Shaping a nanobody to the surface of TehB

The nanobody covers a face of β-strands on TehB, a tellurite resistance protein from Enterobacteriaceae, together with the bordering loops and the N-terminus. Its long CDR3 runs along the target's strands, while CDR1, CDR2 and part of the framework rest beside it. All structures and outcomes here are computed, with each comparison decided by a predicted interface and none by experiment. Residues are numbered sequentially along each chain, without an antibody numbering scheme.

Target sequence: MLRIPENFVHSRSTPFWNQDTAPKALFTHHNTKAHVYGRLSVMQGAVRYFGFPDGDATEPDVEVVIEAGSFGISPPQKWHRIEPVDRRYLFQYRFLRRSRCHP

Starting nanobody: QVQLQESGGGLVQAGGSLRLSCAASERMDQIYWVGWFRQGPGKEREFAAAIILDQSTTYYADSVKGRFTISRDNDKNTVYLQMNSLKPDDTAVYYCAAEPPVKTRGRSWRVVEVYWGQGTQVTVSS

Co-folded model of the target and the binder:
Amino acid sequence: MLRIPENFVHSRSTPFWNQDTAPKALFTHHNTKAHVYGRLSVMQGAVRYFGFPDGDATEPDVEVVIEAGSFGISPPQKWHRIEPVDRRYLFQYRFLRRSRCHP
Amino acid sequence: QVQLQESGGGLVQAGGSLRLSCAASERMDQIYWVGWFRQGPGKEREFAAAIILDQSTTYYADSVKGRFTISRDNDKNTVYLQMNSLKPDDTAVYYCAAEPPVKTRGRSWRVVEVYWGQGTQVTVSS
């Protein structure tokens, strides 16, 4: 089943990132902690998402383009990186984590 | 499903003001962000402004900063775009958009389109 579980709640959002402000770390391999979902929303331009089977992999097992007006979901601990498709872009991550009140 | 309806567009002289409204069919507390995008003649759709409902944080494109203000009225389930000091280059169809609720079903790695309104025309004459 492909959805964020009901016991996950909004934790925080990043700023909207553009070509002048996006941290370089987003363009290198990284992951979220256990029990943290990422939601990547693209408002302008397009961003390519590369998913990896583990932190040491050099070849992606997932490649998808997220265009303006769309979002994608990155499950907990999934190693990934993103890459701008267009020179001008705007995107944001939102993070959701498991609520401590609901096992 | 969220249904979005824009209103408030029209013809205005340069230097004038307009206020756009985006009415949502669902409560704003179930919507993560609402934004305004615009598409001018022969141009691609571009971001203008957005409001994030967590802390009422707002973001603006550089081309509209200081002239446009986005706000919300949770009692009316409505987001507004106040546009001041309008220029001919602001002429466009203005769309509101909202990100789907976090519990929207989908596949891992799938891209899900946000909800879009049908648009309202703003024309700024010199």

Round 1 makes E99→N in CDR3, where the glutamate forms a salt bridge with target R39, hydrogen bonds to S41 and lies against F71. Predicted binding is weaker. The variant cannot be placed reliably, but removing the charge that pairs with the arginine is a likely cause.

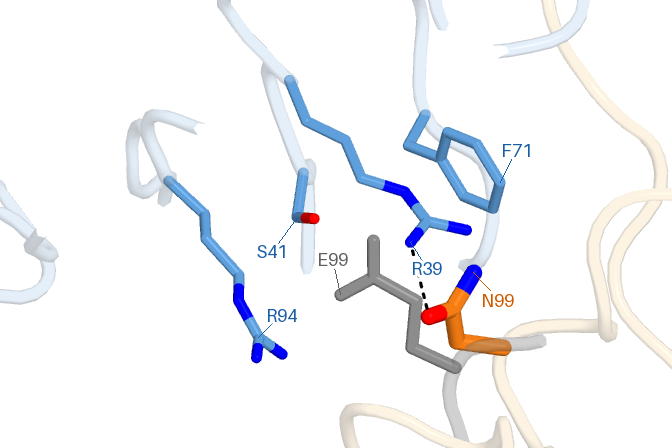
E99→N near target R39, S41, F71 and R94, with the old side chain gray, the new one orange and target residues blue. Only one of the repeated predictions is pictured each time, with dashes for its possible hydrogen bonds; the description keeps to bonds found in a majority of the models.

Round 2 combines Y32→W + A50→K. In CDR1, Y32 rests on target H10 and R94 and hydrogen bonds to S13 and Q92, while A50 in CDR2 has no consistent partner. The pair scores below the start and yields no dependable structure. Either larger side chain could crowd the interface.

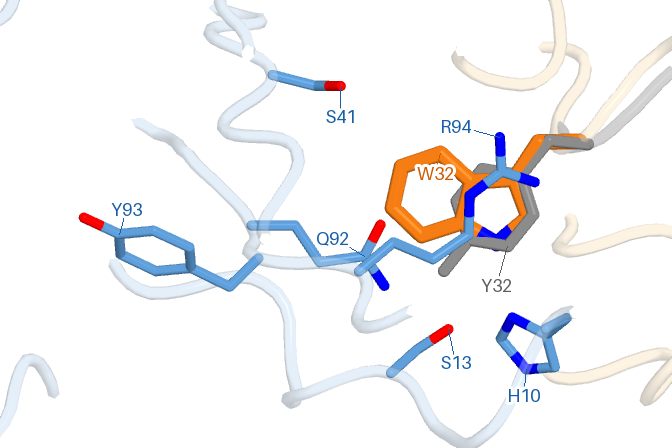
Y32→W laid onto the earlier pose, among target H10, S13, Q92 and R94.

In round 3, D54→M replaces a CDR2 aspartate that only grazes target H10. Predicted affinity is lower. The binding geometry becomes uncertain, and so faint an original contact does not explain the loss.

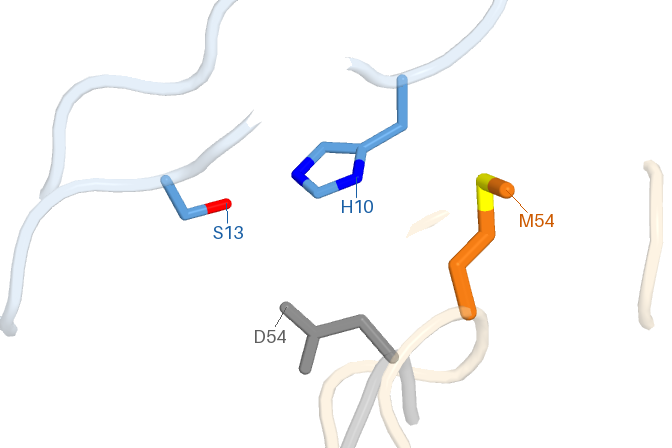
D54→M beside target H10 and S13.

Round 4 tries D54→T on the same aspartate near target H10. Predicted binding is essentially unchanged. The threonine makes no lasting contact, while framework D62 gains a salt bridge to target R88. The charge at position 54 thus seems dispensable, and methionine may have suffered from its length or hydrophobicity.

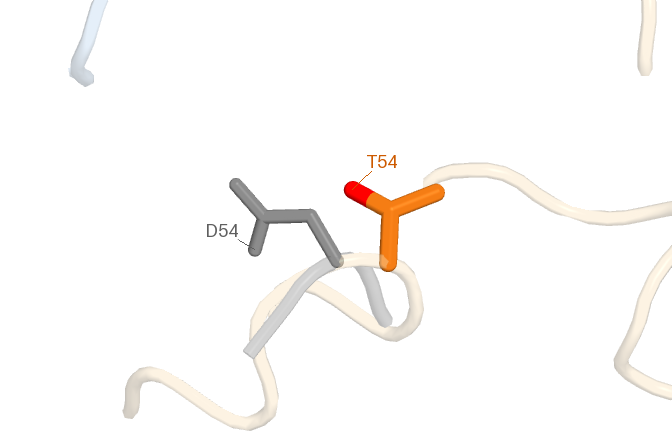
D54→T with the old binder laid onto the new pose and no target residue close enough to draw.

Round 5 introduces D54→S + Y59→T + R107→T. Binder Y59, in CDR2, lies against target P15 and F16, while D54 and CDR3's R107 brush target H10 and L2, respectively. The variant scores about level with the start. T59 retains F16, T107 forms a backbone hydrogen bond with L2, S54 has no stable partner, and framework W116 leaves target G69. Small gains and losses may cancel.

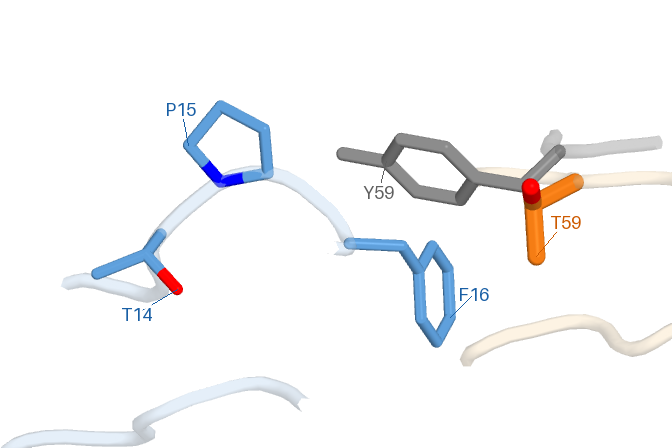
Y59→T beside target T14, P15 and F16.

Round 6 pairs Y59→H + R105→E, changing the tyrosine on target P15 and F16 and a CDR3 arginine lying against the like-charged target R3. Predicted affinity hardly moves. H59 touches target F16 and L90, E105 bonds to R3 through the backbone, and binder D54 gains a salt bridge to target R94. Contacts lost by binder V102 and K103 may offset these additions.

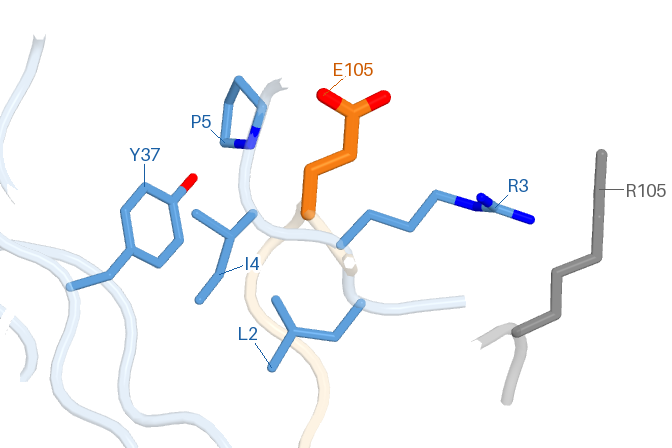
R105→E near target L2, R3 and I4, with the old binder laid onto the new pose.

Round 7 makes E99→I + W109→F in CDR3. E99 pairs with target R39, and W109 nestles among target Y49, V62, S74, P75 and K78. The combination is predicted to diminish binding. No trustworthy pose emerges. Losing the acid would fit round 1, although the smaller ring may also fill its site less well.

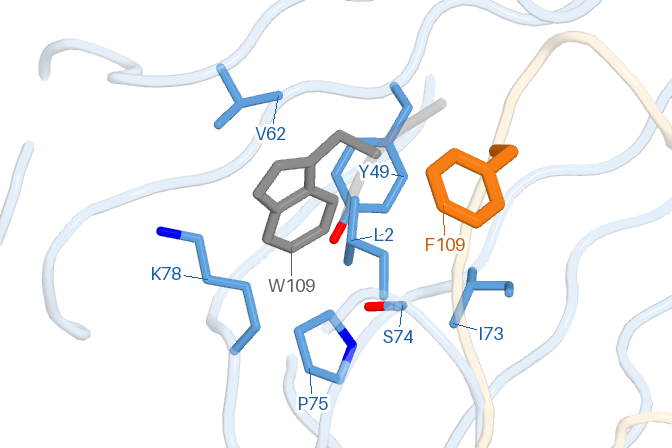
W109→F laid onto the earlier pose, among target Y49, V62, S74, P75 and K78.

Round 8, still working from the start, makes S108→Y at a CDR3 serine that touches target L2. Predicted binding is stronger, and this becomes the best design so far. The tyrosine keeps L2, adds a backbone hydrogen bond to it and reaches target P75. Its ring probably steadies the loop by covering nonpolar surface that serine cannot span.

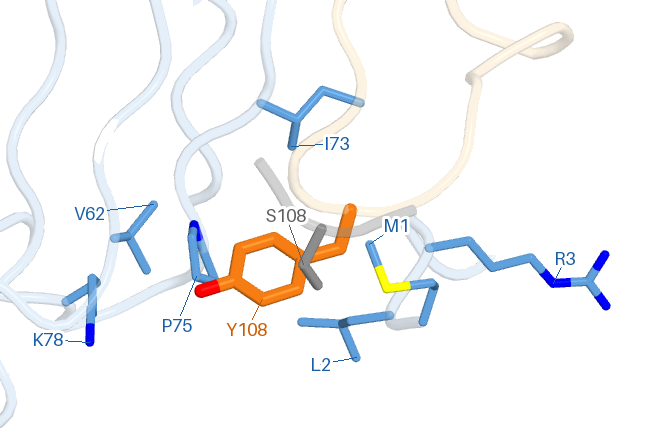
S108→Y among target M1, L2, R3 and P75.

In round 9, A50→S alters an alanine that now sits against target M43. The variant scores below the best design so far. Its placement is unresolved, but a hydroxyl may be costly to bury beside methionine. A preference for a small nonpolar residue would also fit the lysine variant of round 2.

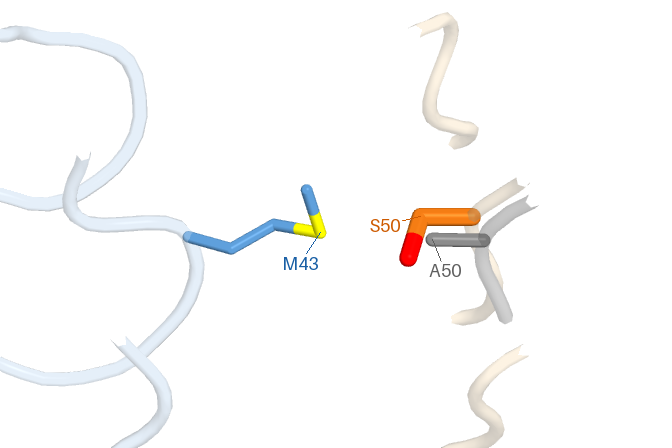
A50→S beside target M43.

Round 10 tests D54→N + Y59→T + R107→S. D54 skims target H10 and S13, Y59 contacts target F16 and L90 and hydrogen bonds to the F16 backbone, and R107 rests on target M1. Predicted affinity is lower. N54 gains a hydrogen bond to H10, but T59 keeps only its packing against F16, S107 leaves M1, and binder W109 loses target Y49 and P75. Since T59 was tolerated in round 5, the cost probably depends on the accompanying residues.

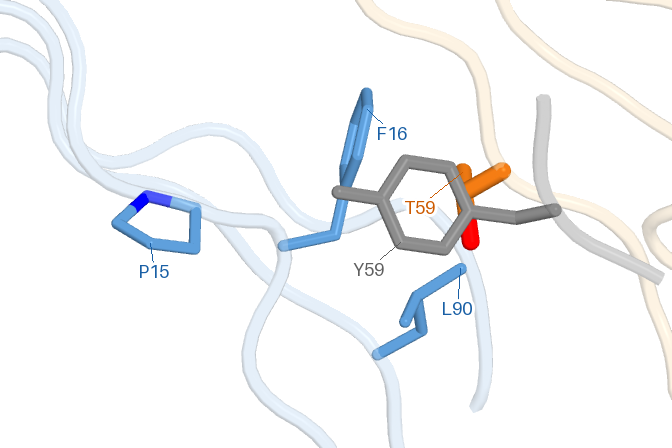
Y59→T beside target P15, F16 and L90.

Round 11 makes Y32→H + Q55→P + V112→F. Y32 leans on target R94, Q55 in CDR2 grazes target S13, T14 and Q92, and V112 in CDR3 lies against target F71, their backbones hydrogen bonded. Predicted binding is about the same, and the substitutions are not kept. H32 and F112 preserve the earlier contacts, while P55 has no regular partner. A backbone bond depends little on the side chain, which may explain the tolerance at 112.

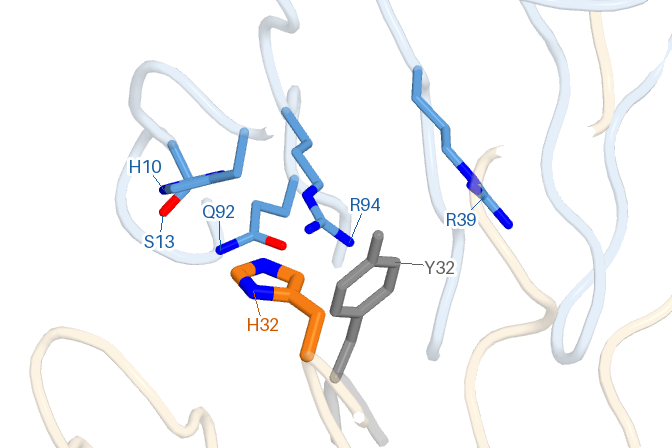
Y32→H among target H10, S13, R39, Q92 and R94.

In round 12, K103→D reverses the charge of a CDR3 lysine with no persistent target contact. The substitution is predicted to boost binding and is carried forward with Y108. The aspartate settles against target R39 and F71, Y108 gains a hydrogen bond to target Y37, and binder P101 gains a backbone bond to target R94 as P100 loses one to R39. An acid plausibly suits these arginines better than a lysine they would repel.

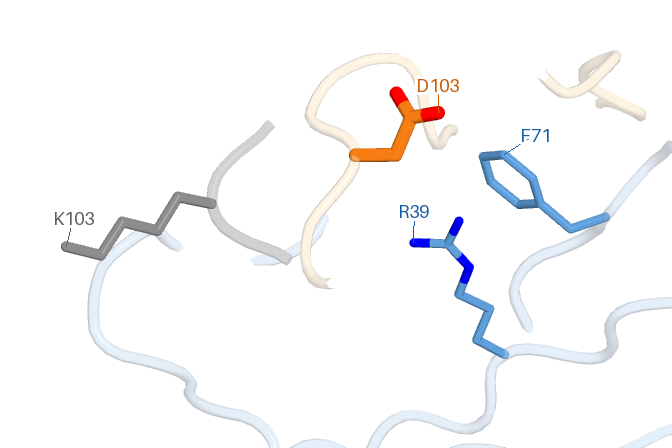
K103→D beside target R39 and F71, with the old binder laid onto the new pose.

Round 13 makes R105→S, at an arginine now in only glancing contact with target F71. Predicted binding is far weaker. The serine finds no stable partner, and binder T104 gains contact with target E6. These contacts do not explain so large a loss, especially as glutamate was tolerated here in the different setting of round 6.

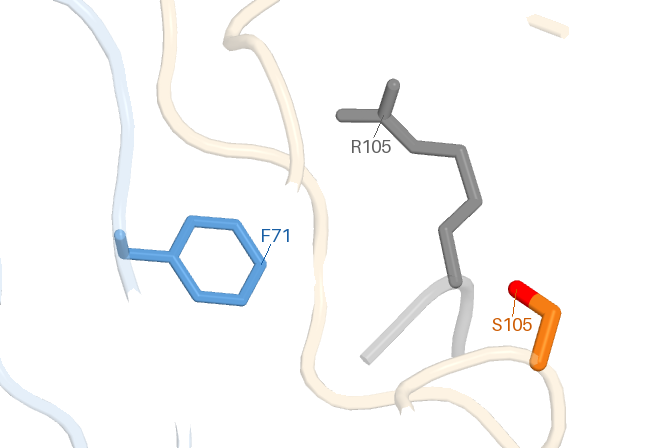
R105→S beside target F71.

Round 14 tries I52→M in CDR2, where isoleucine rests against target F16. The variant scores far below the best design so far. Methionine touches F16 and also target Q92, but the nanobody shifts, separating its Y32 from Q92 and its A50 from target M43. The longer side chain may disturb a fit that compact, branched isoleucine supports.

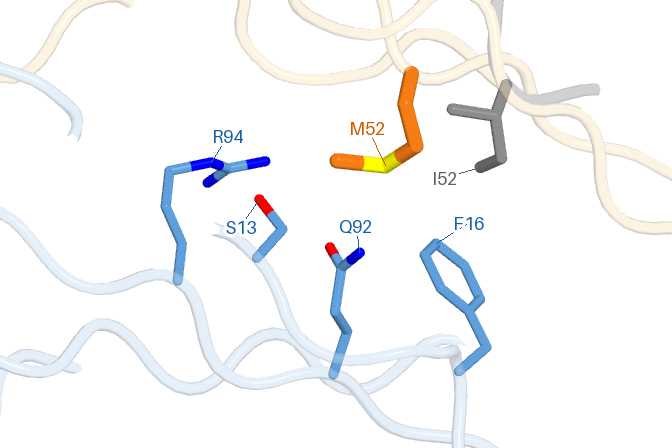
I52→M among target S13, F16, Q92 and R94.

Round 15 combines E99→D + P101→L + R107→D in CDR3. E99 engages target R39 and S41, the P101 backbone bonds to target R94, and R107 lies against target M1 and the like-charged R3. Predicted affinity is higher, and all three are kept. D99 forms salt bridges with both R39 and R94, L101 preserves the backbone bond, and D107 pairs with R3 while still touching M1. Better charge matching is a likely reason, though no substitution is tested alone.

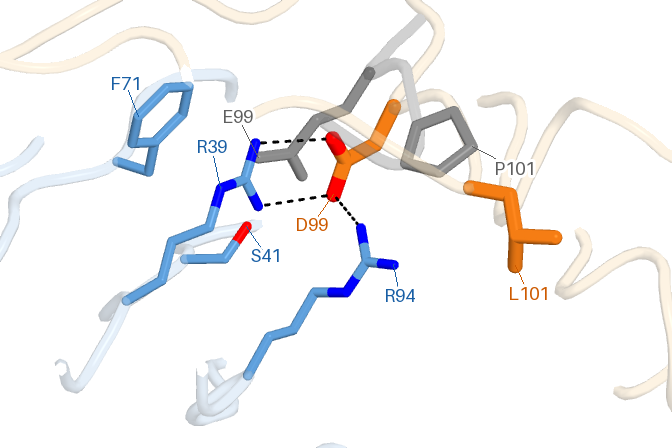
E99→D + P101→L near target R39, S41, F71 and R94.

Round 16 makes Y32→D + V102→N. Y32 contacts target Q92 and R94, hydrogen bonding to the former, while V102 in CDR3 just reaches target H10. The pair scores above the best design so far and is retained. D32 hydrogen bonds to target S13 and Q92 and forms a salt bridge with R94, whereas N102 only skims target V9 and H10. Binder Y59 also regains its bond to the target F16 backbone. The contacts suggest a role for the new charge pair, but the two effects cannot be separated.

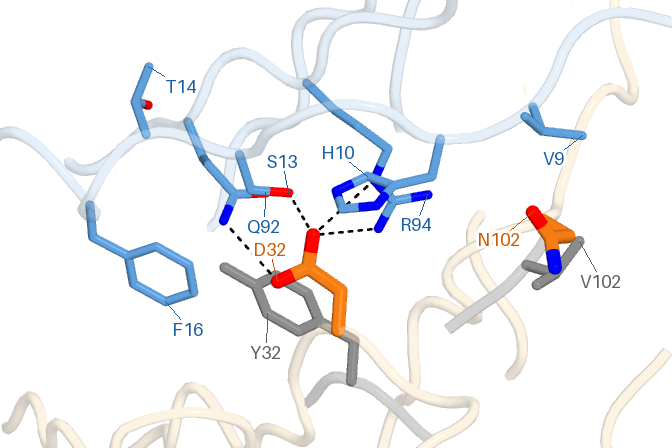
Y32→D + V102→N near target V9, H10, S13, Q92 and R94.

The best design overall carries Y32→D + E99→D + P101→L + V102→N + K103→D + R107→D + S108→Y. Its predicted binding is far stronger than that of the start, and its interface is modelled with confidence.

Final nanobody: QVQLQESGGGLVQAGGSLRLSCAASERMDQIDWVGWFRQGPGKEREFAAAIILDQSTTYYADSVKGRFTISRDNDKNTVYLQMNSLKPDDTAVYYCAADPLNDTRGDYWRVVEVYWGQGTQVTVSS

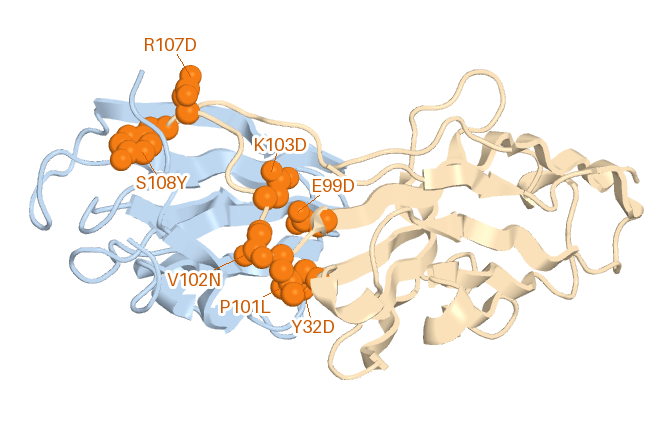
The final complex, with the target pale blue, the binder pale orange and side chains that differ from the start as orange spheres.

The predictions favor a binder that meets this target's arginines with short acidic side chains: aspartates at 32, 99 and 103 around target R39 and R94, and at 107 beside target R3. Of these, only D103 shows its benefit in isolation. They also favor large aromatics at 108 and 109, with tyrosine spanning target L2, Y37 and P75 and tryptophan lying among Y49, V62, P75 and K78. Backbone bonds from binder 112 and 114 hold CDR3 against target F71 and G69. The hydrophobic patch of target F16, M43 and L90 is covered by the binder's aromatic W33, F37, F47 and Y59, along with a small A50 and a branched I52.

The predictions argue against removing the acid at 99, placing a polar or charged residue at 50, using methionine at 52 or 54, or putting serine at 105. Additional contacts alone do not ensure stronger predicted binding, particularly when established ones are lost in exchange.